Client: The target is a hydrophobin from Sordariomycetidae.

Target sequence: MVKFAAIAAAAALAGQVTAQMPDTCFLRRSYCGGQLLSGSGQNYQNWEKRVDDALRADGLPIDGSHRYNTLFVCIGPTSLGVAQYCPAAGLACQPSNSDACGHNTALNSCCGRN

Starting minibinder: MKEFVKALRNASDEELAEILEELDEEAKGMSLEEIKEMKEELAKHYKGNPNPSLLVVIKQFAIYEAEKQQ

In silico complex, binder last:
């Protein structure tokens, strides 16, 4: 029982670090919709609203592809703007730790090749 | 405009947050047409020399524009 509890706790921590977006974003940083919408429950609902608000402000369709494959910029702790809908350029939204995002995007996601 | 853009390019996180707060107040007194003109002018500077703070402010003005159209 102790062994399984320790393994489950480690897995849960790793999942939270990689799977769930914090409640706020960092000003000027770029995020893929998939990163913002990685959580569940209230966290997912909050970020979905902010994502949808940003899409609406740019006149983009509010659907799964635009939610998940758009590069957003943080314009306030709970506010987003659209930087680029990546598929329109034939690209995909790549997370910040992806080689596709290059040297200066260690903290910033990007539109990049699959 | 040049001085404002220069301030944005050099802004710390705290300075940018303060600028955005000031813009919220100034935008209340701006017409829809003034908001559109500001957004277009900022976009010209961004296109010539991209900068994350400029993008943030451009997107904030897009929100102001949408709010004025309602």
């Amino acid at each position: 029982m102790v062994k399984f509890a320790a393994i489950a706790a480690a897995a849960a921590l790793a999942g939270q670090v990689t799977a769930q977006m914090p409640d706020t974003c960092f000003l000027r940083r770029s995020y893929c919709g998939g990163q913002l919408l990685s959580g569940s429950g209230q966290n997912y609902q909050n970020w979905e609203k902010r994502v949808d608000d940003a899409l609406r402000a740019d006149g983009l369709p509010i659907d799964g592809s635009h939610r998940y494959n758009t590069l957003f910029v943080c314009i306030g702790p709970t506010s987003l703007g659209v930087a680029q809908y990546c598929p329109a350029a034939g690209l995909a939204c790549q997370p910040s730790n992806s080689d596709a995002c290059g040297h200066n995007t260690a903290l910033n996601s990007c539109c990049g090749r699959n | 405009m040049k001085e404002f853009v220069k301030a944005l390019r050099n802004a710390s996180d705290e300075e940018l947050a303060e600028i955005l707060e000031e813009l919220d107040e100034e935008a209340k007194g701006m017409s829809l047409e003034e908001i559109k003109e500001m957004k277009e002018e900022l976009a010209k500077h961004y296109k010539g020399n991209p900068n994350p703070s400029l993008l943030v402010v451009i997107k904030q003005f897009a929100i102001y524009e949408a709010e004025k159209q309602q």

Consultant: All structures and binding outcomes here are predicted by a model, not measured.

Client: Good or bad for binding: tyrosine in place of the binder's Leu20, with aspartate in place of Val56?

Consultant: Bad, by a wide predicted margin. In the template, meaning the best design so far, Leu20 rests on the target's Leu27, and Val56 on its Arg28 and Ile75. The variant has no reliable placement. Extra bulk or a partly buried charge could be responsible.

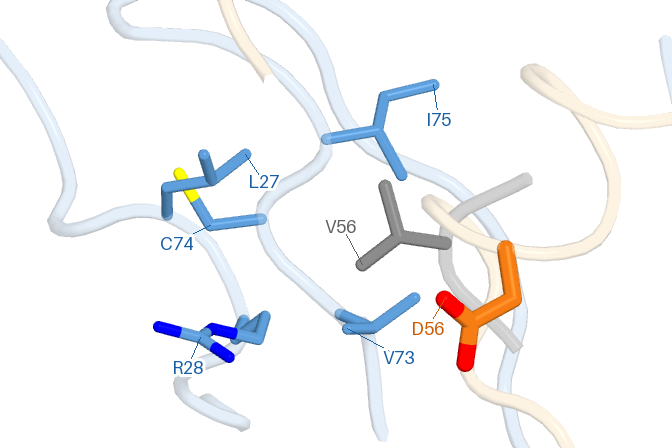
Aspartate in place of Val56, overlaid on the template's pose, with the old side chain gray, the new one orange and target residues, including Arg28 and Ile75, blue. Here and below, any dashes link polar atoms that lie close in one sampled model; the discussion ignores those that don't recur across predictions.

Client: Does binding get worse or better with isoleucine in place of Pro52?

Consultant: Worse, the model suggests. Pro52 lies against the target's Arg28, and with isoleucine the binder's position becomes uncertain, leaving no contacts to explain why.

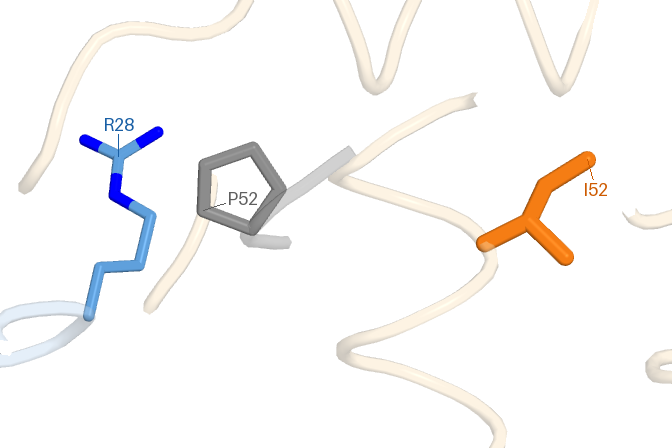
Isoleucine in place of Pro52, overlaid on the template's pose near target Arg28.

Client: Would you keep or drop glutamine in place of Asp13, with alanine in place of Pro52?

Consultant: Drop it; predicted binding suffers badly. Both original residues meet the target's Arg28, Asp13 through a salt bridge that neutral glutamine cannot form. No dependable complex emerges, and I can't divide the blame between the edits.

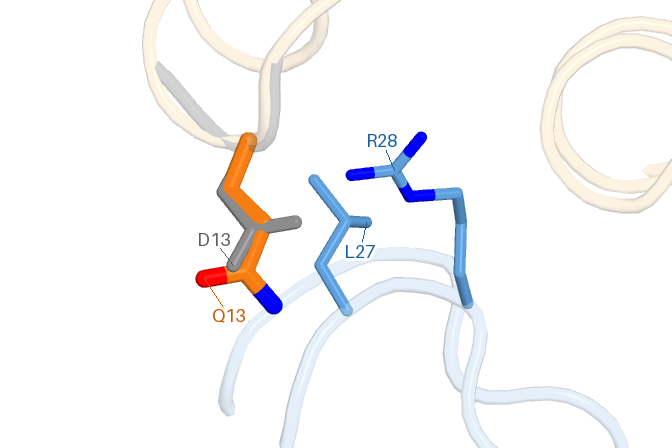
Glutamine in place of Asp13, overlaid on the template's pose near target Leu27 and Arg28.

Client: Beneficial, detrimental or neutral: valine in place of Leu16, with isoleucine in place of Leu20?

Consultant: Highly detrimental in the prediction, which cannot settle on a pose. Both leucines cover the target's Leu27, and Leu16 also reaches its Arg28. The replacements are still hydrophobic but branch nearer the backbone, which may spoil the fit or destabilize their helix.

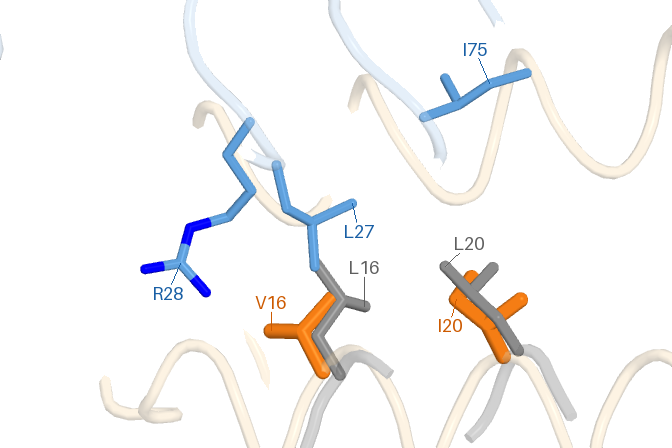
Valine in place of Leu16 and isoleucine in place of Leu20, near target Leu27 and Arg28.

Client: Would glutamine in place of Ser53, with phenylalanine in place of Lys59, be preferred over the template?

Consultant: No, the template is predicted to bind far better. Ser53 hydrogen-bonds to the target's Arg28. Lys59 forms a salt bridge with the target's Asp58, lies along its Ile75, Gly81 and Val82, and hydrogen-bonds to that valine's backbone. A phenylalanine ring cannot supply those polar bonds, which may be partly why the variant has no clear pose.

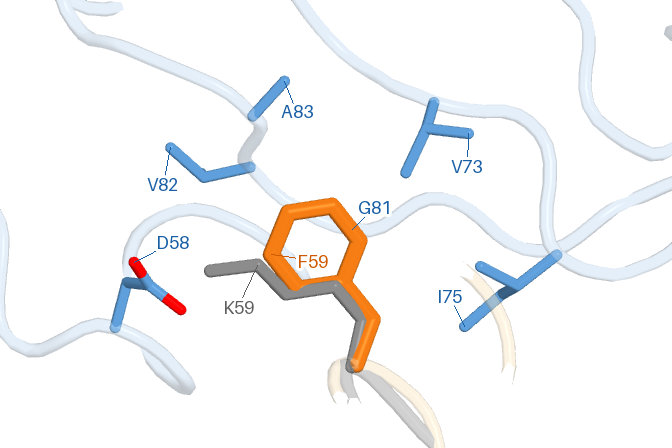
Phenylalanine in place of Lys59, overlaid on the template's pose near target Asp58, Ile75 and Val82.

Client: Is the binder a weaker or stronger partner with glutamine in place of Asp13 and alanine in place of Val56?

Consultant: Much weaker, it appears from the model, with no trustworthy pose. The edits remove the charge paired with the target's Arg28 and shrink the side chain against its Arg28 and Ile75. Either loss could matter.

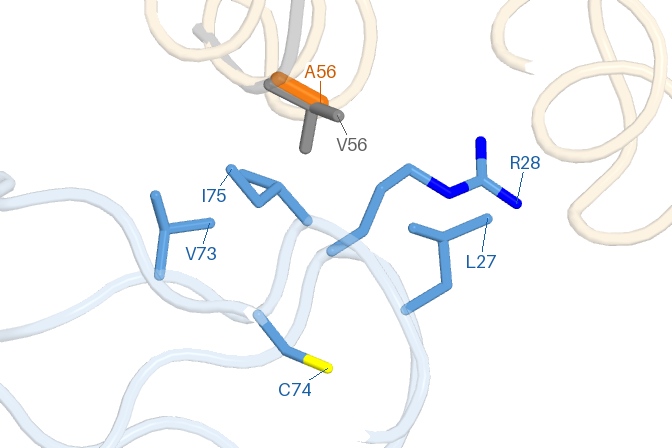
Alanine in place of Val56, overlaid on the template's pose near target Arg28 and Ile75.

Client: Good or bad: aspartate in place of Val56, alone?

Consultant: Very bad, as computed. This edit is enough to leave the binder without a convincing placement. Although the target's positive Arg28 is close, the spot probably needs nonpolar packing against that arginine and Ile75, where a carboxylate would be costly to strip of water.

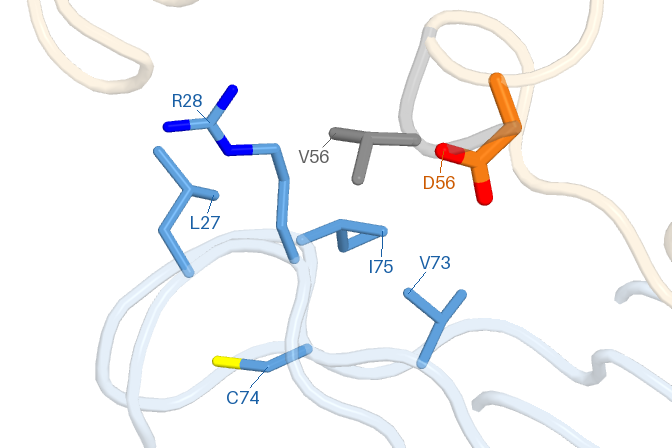
Aspartate in place of Val56, overlaid on the template's pose near target Arg28, Val73 and Ile75.

Client: Is binding worse or better with leucine in place of Pro52?

Consultant: Worse, going by the prediction. As with isoleucine, the pose becomes uncertain. Proline's compact, rigid ring may suit this spot beside the target's Arg28. The starting design remains the template.

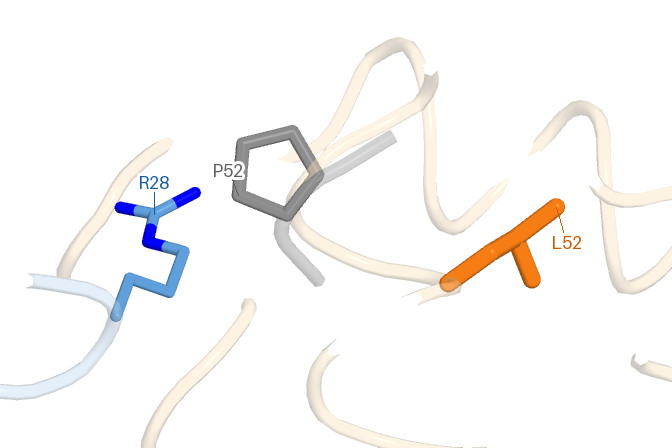
Leucine in place of Pro52, overlaid on the template's pose near target Arg28.

Client: Keep or drop tyrosine in place of Ile63?

Consultant: Keep it; predicted binding improves, and this becomes the template. Ile63 only grazes the target. Tyrosine settles against the target's Asp53, Ala57, Ile75 and Leu80, and hydrogen-bonds to the backbone of its Ala54 and Leu80. The ring seems to fill space that isoleucine cannot, while bringing a hydroxyl within bonding range.

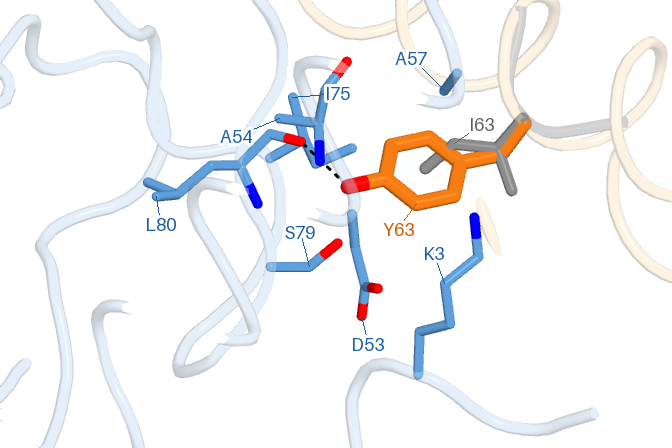
Tyrosine in place of Ile63, with the old binder overlaid on the new pose, near target Asp53, Ala54, Ala57 and Leu80.

Client: Choose a label for aspartate in place of Ser12: beneficial, detrimental or neutral.

Consultant: Beneficial, with a large predicted gain, so it joins Tyr63 in the template. Either residue at this loop position merely brushes the target's Arg28, so the contacts don't explain it. Longer-range attraction to the arginine is one possibility.

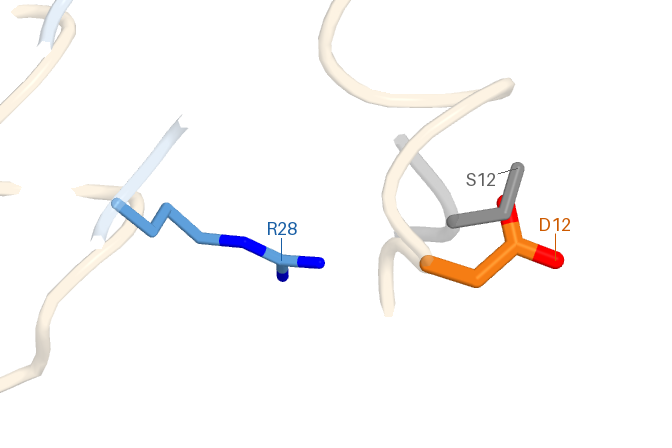
Aspartate in place of Ser12, near target Arg28.

Client: Would isoleucine in place of Pro52 be preferred over this updated template?

Consultant: No, the template is expected to bind better. This time isoleucine has a defined position, retaining the contact with the target's Arg28 and adding its Val73. The extra packing apparently fails to make up for losing proline.

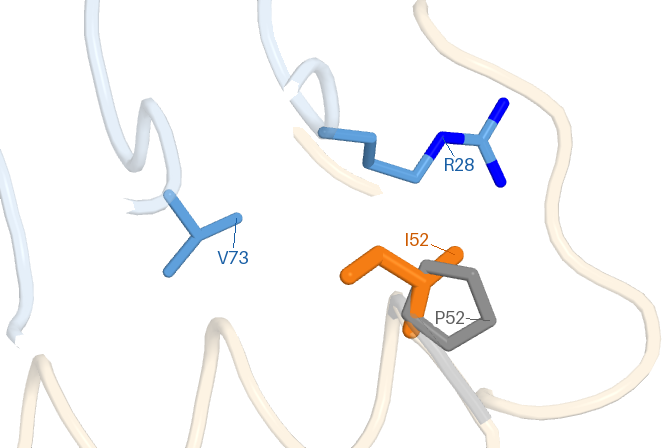
Isoleucine in place of Pro52, near target Arg28 and Val73.

Client: Weaker or stronger: isoleucine in place of Pro52, together with lysine in place of Gln60?

Consultant: Stronger, the model indicates, and both edits enter the template. Gln60 hardly reaches the target's Ile75, whereas lysine lies against it. Ile52 again meets the target's Arg28 and Val73, while the binder's Lys59 loses its packing against target Val82. Since isoleucine alone is unfavorable, the gain seems to come from lysine.

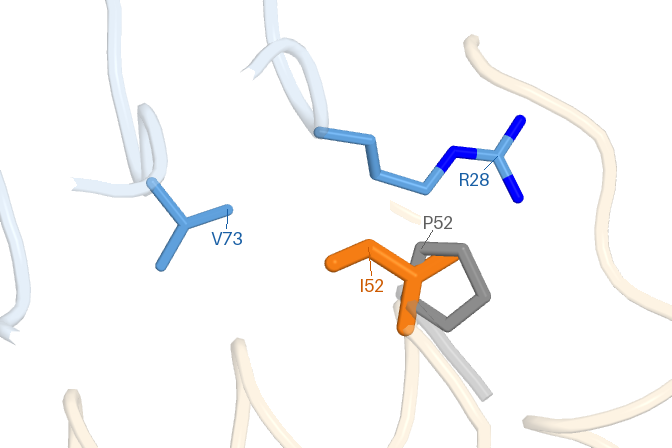
Isoleucine in place of Pro52 in the paired variant, near target Arg28 and Val73.

Client: Good or bad: glycine in place of Lys60?

Consultant: Bad, with a steep predicted drop. Contact with the target's Ile75 nearly vanishes. Glycine has no side chain to pack and may also loosen the helix.

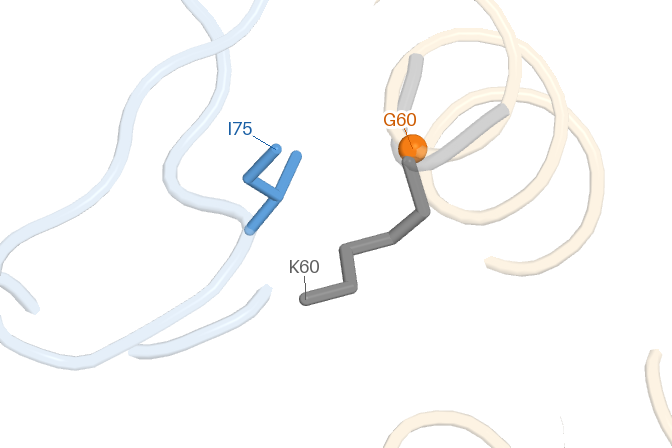
Glycine in place of Lys60, near target Ile75.

Client: Does binding get worse or better with methionine in place of Lys60?

Consultant: Much worse, by prediction. Methionine is long, hydrophobic and comfortable in helices, yet it too scarcely meets the target's Ile75. Helix loosening is therefore unlikely to explain both results; lysine's particular fit or its charge may matter.

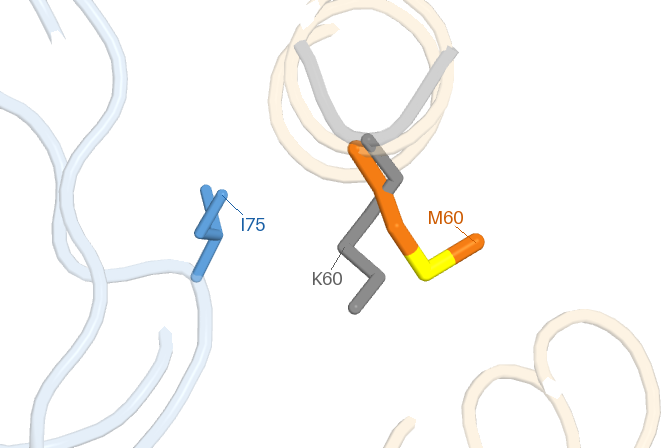
Methionine in place of Lys60, near target Ile75.

Client: Would you keep or drop lysine in place of Ala17?

Consultant: Either way; modelled binding hardly shifts, so the template keeps alanine. Lysine leans on the target's Leu27, which alanine only skims. The binder's Leu16 and Leu20 already cover that residue, perhaps leaving little to gain.

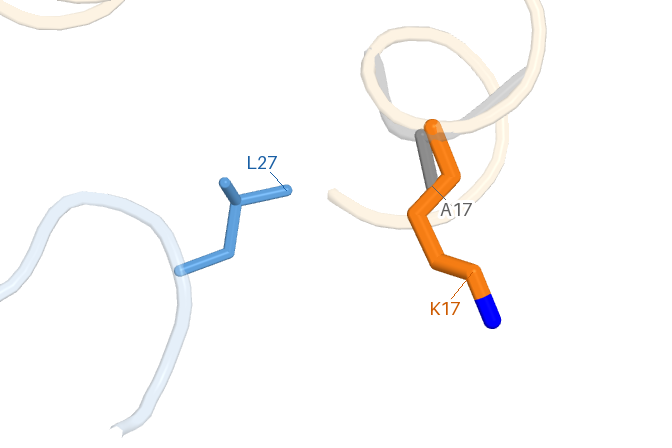
Lysine in place of Ala17, near target Leu27.

Client: Beneficial, detrimental or neutral: arginine in place of Lys59, with glutamate in place of Tyr63?

Consultant: Strongly detrimental, as modelled. Arginine preserves lysine's contacts, including the salt bridge to the target's Asp58. Glutamate trades tyrosine's packing and backbone bonds for a hydrogen bond to the target's Ser79. That points toward the lost ring, though neither edit is tested alone.

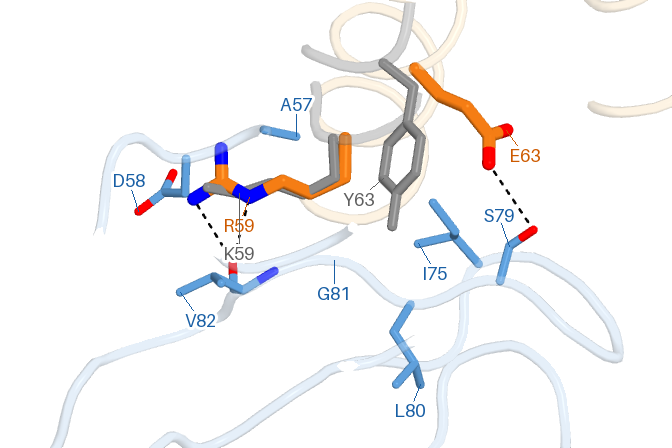
Arginine in place of Lys59 and glutamate in place of Tyr63, near target Asp58, Ile75, Ser79 and Leu80.

Client: Would phenylalanine in place of Ala62 be preferred over the template?

Consultant: No; they are predicted to bind about equally, and alanine stays. The ring rests on the target's Ala57 and Asp58, which alanine only just reaches. The contacts don't show why this brings no benefit.

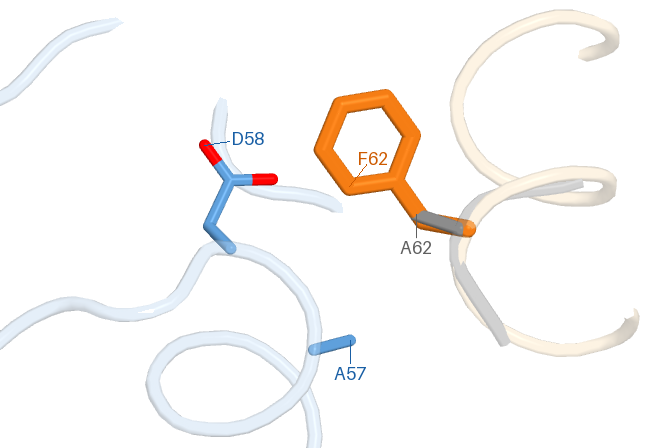
Phenylalanine in place of Ala62, near target Ala57 and Asp58.

Client: Does glycine in place of Lys59 make a weaker or stronger partner?

Consultant: Weaker, it appears from the prediction. The salt bridge to the target's Asp58, the bond to its Val82 backbone and the packing on its Gly81 disappear, leaving a faint touch on its Ile75. The binder's Leu20 and Tyr63 also stop packing against target Leu27 and Ala54, respectively, suggesting that Lys59 helps seat the wider interface.

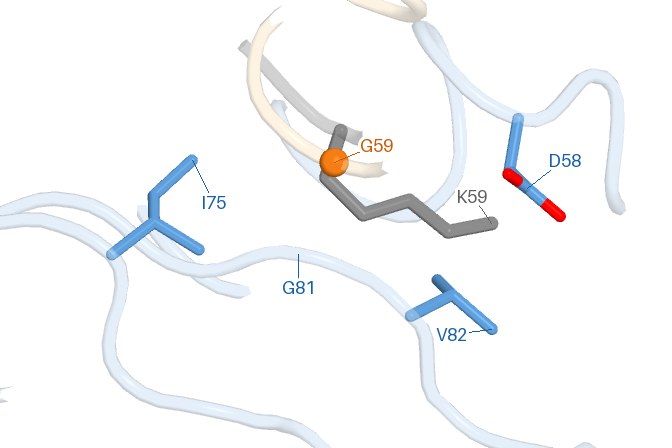
Glycine in place of Lys59, near target Asp58, Ile75, Gly81 and Val82.

Client: Good or bad: glutamine in place of Ser53, with tyrosine in place of Val56?

Consultant: Bad; predicted binding falls sharply, and no credible pose remains. Ser53 hydrogen-bonds to the target's Arg28, and Val56 fits against its Arg28 and Ile75. Both replacements are larger, so either might crowd that patch.

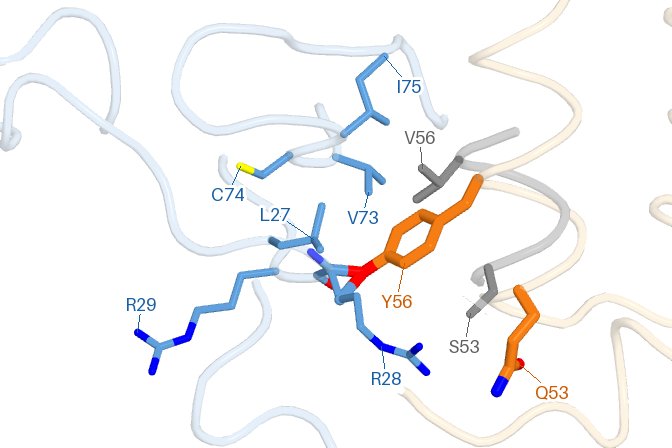
Glutamine in place of Ser53 and tyrosine in place of Val56, near target Arg28 and Ile75.

Client: Which design comes out best overall?

Consultant: The one carrying Asp12, Ile52, Lys60 and Tyr63. It has a confidently modelled interface and is predicted to bind far better than the start.

Final sequence: MKEFVKALRNADDEELAEILEELDEEAKGMSLEEIKEMKEELAKHYKGNPNISLLVVIKKFAYYEAEKQQ

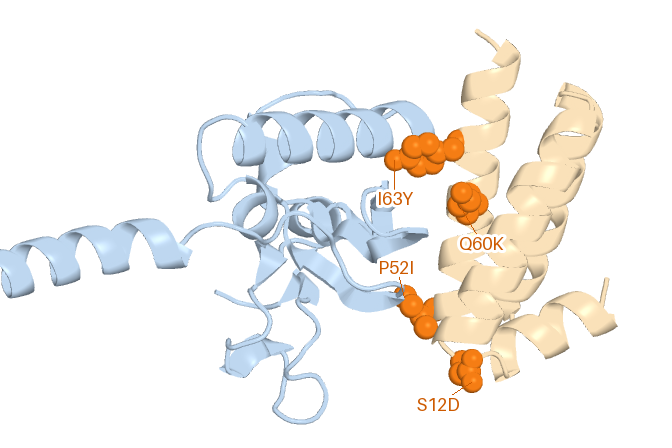
The final complex, with the target pale blue, the binder pale orange and side chains that differ from the start as orange spheres.

Client: What does this target want from a binder?

Consultant: Around the target's Arg28, the predictions favor negative charge from the binder's Asp12 and Asp13, a small hydrogen-bonding Ser53 and a compact, nonpolar Val56, with Leu16 and Leu20 covering the target's neighboring Leu27. The evidence for Asp13, Ser53 and the leucines comes only from paired edits. At binder position 52, proline beats each lone replacement, and it is untested alongside Lys60.

Around the target's Ile75, they favor the binder's Lys59 reaching target Asp58, Lys60 lying against that isoleucine, and Tyr63 supplying both ring packing and hydrogen bonds to the target's backbone.

They argue against aspartate at binder position 56, glycine at 59 or 60, and methionine at 60, and probably against giving up the ring at 63. Added contact alone is no guarantee: the larger side chains at 17 and 62 touch more of the target yet leave predicted binding about the same.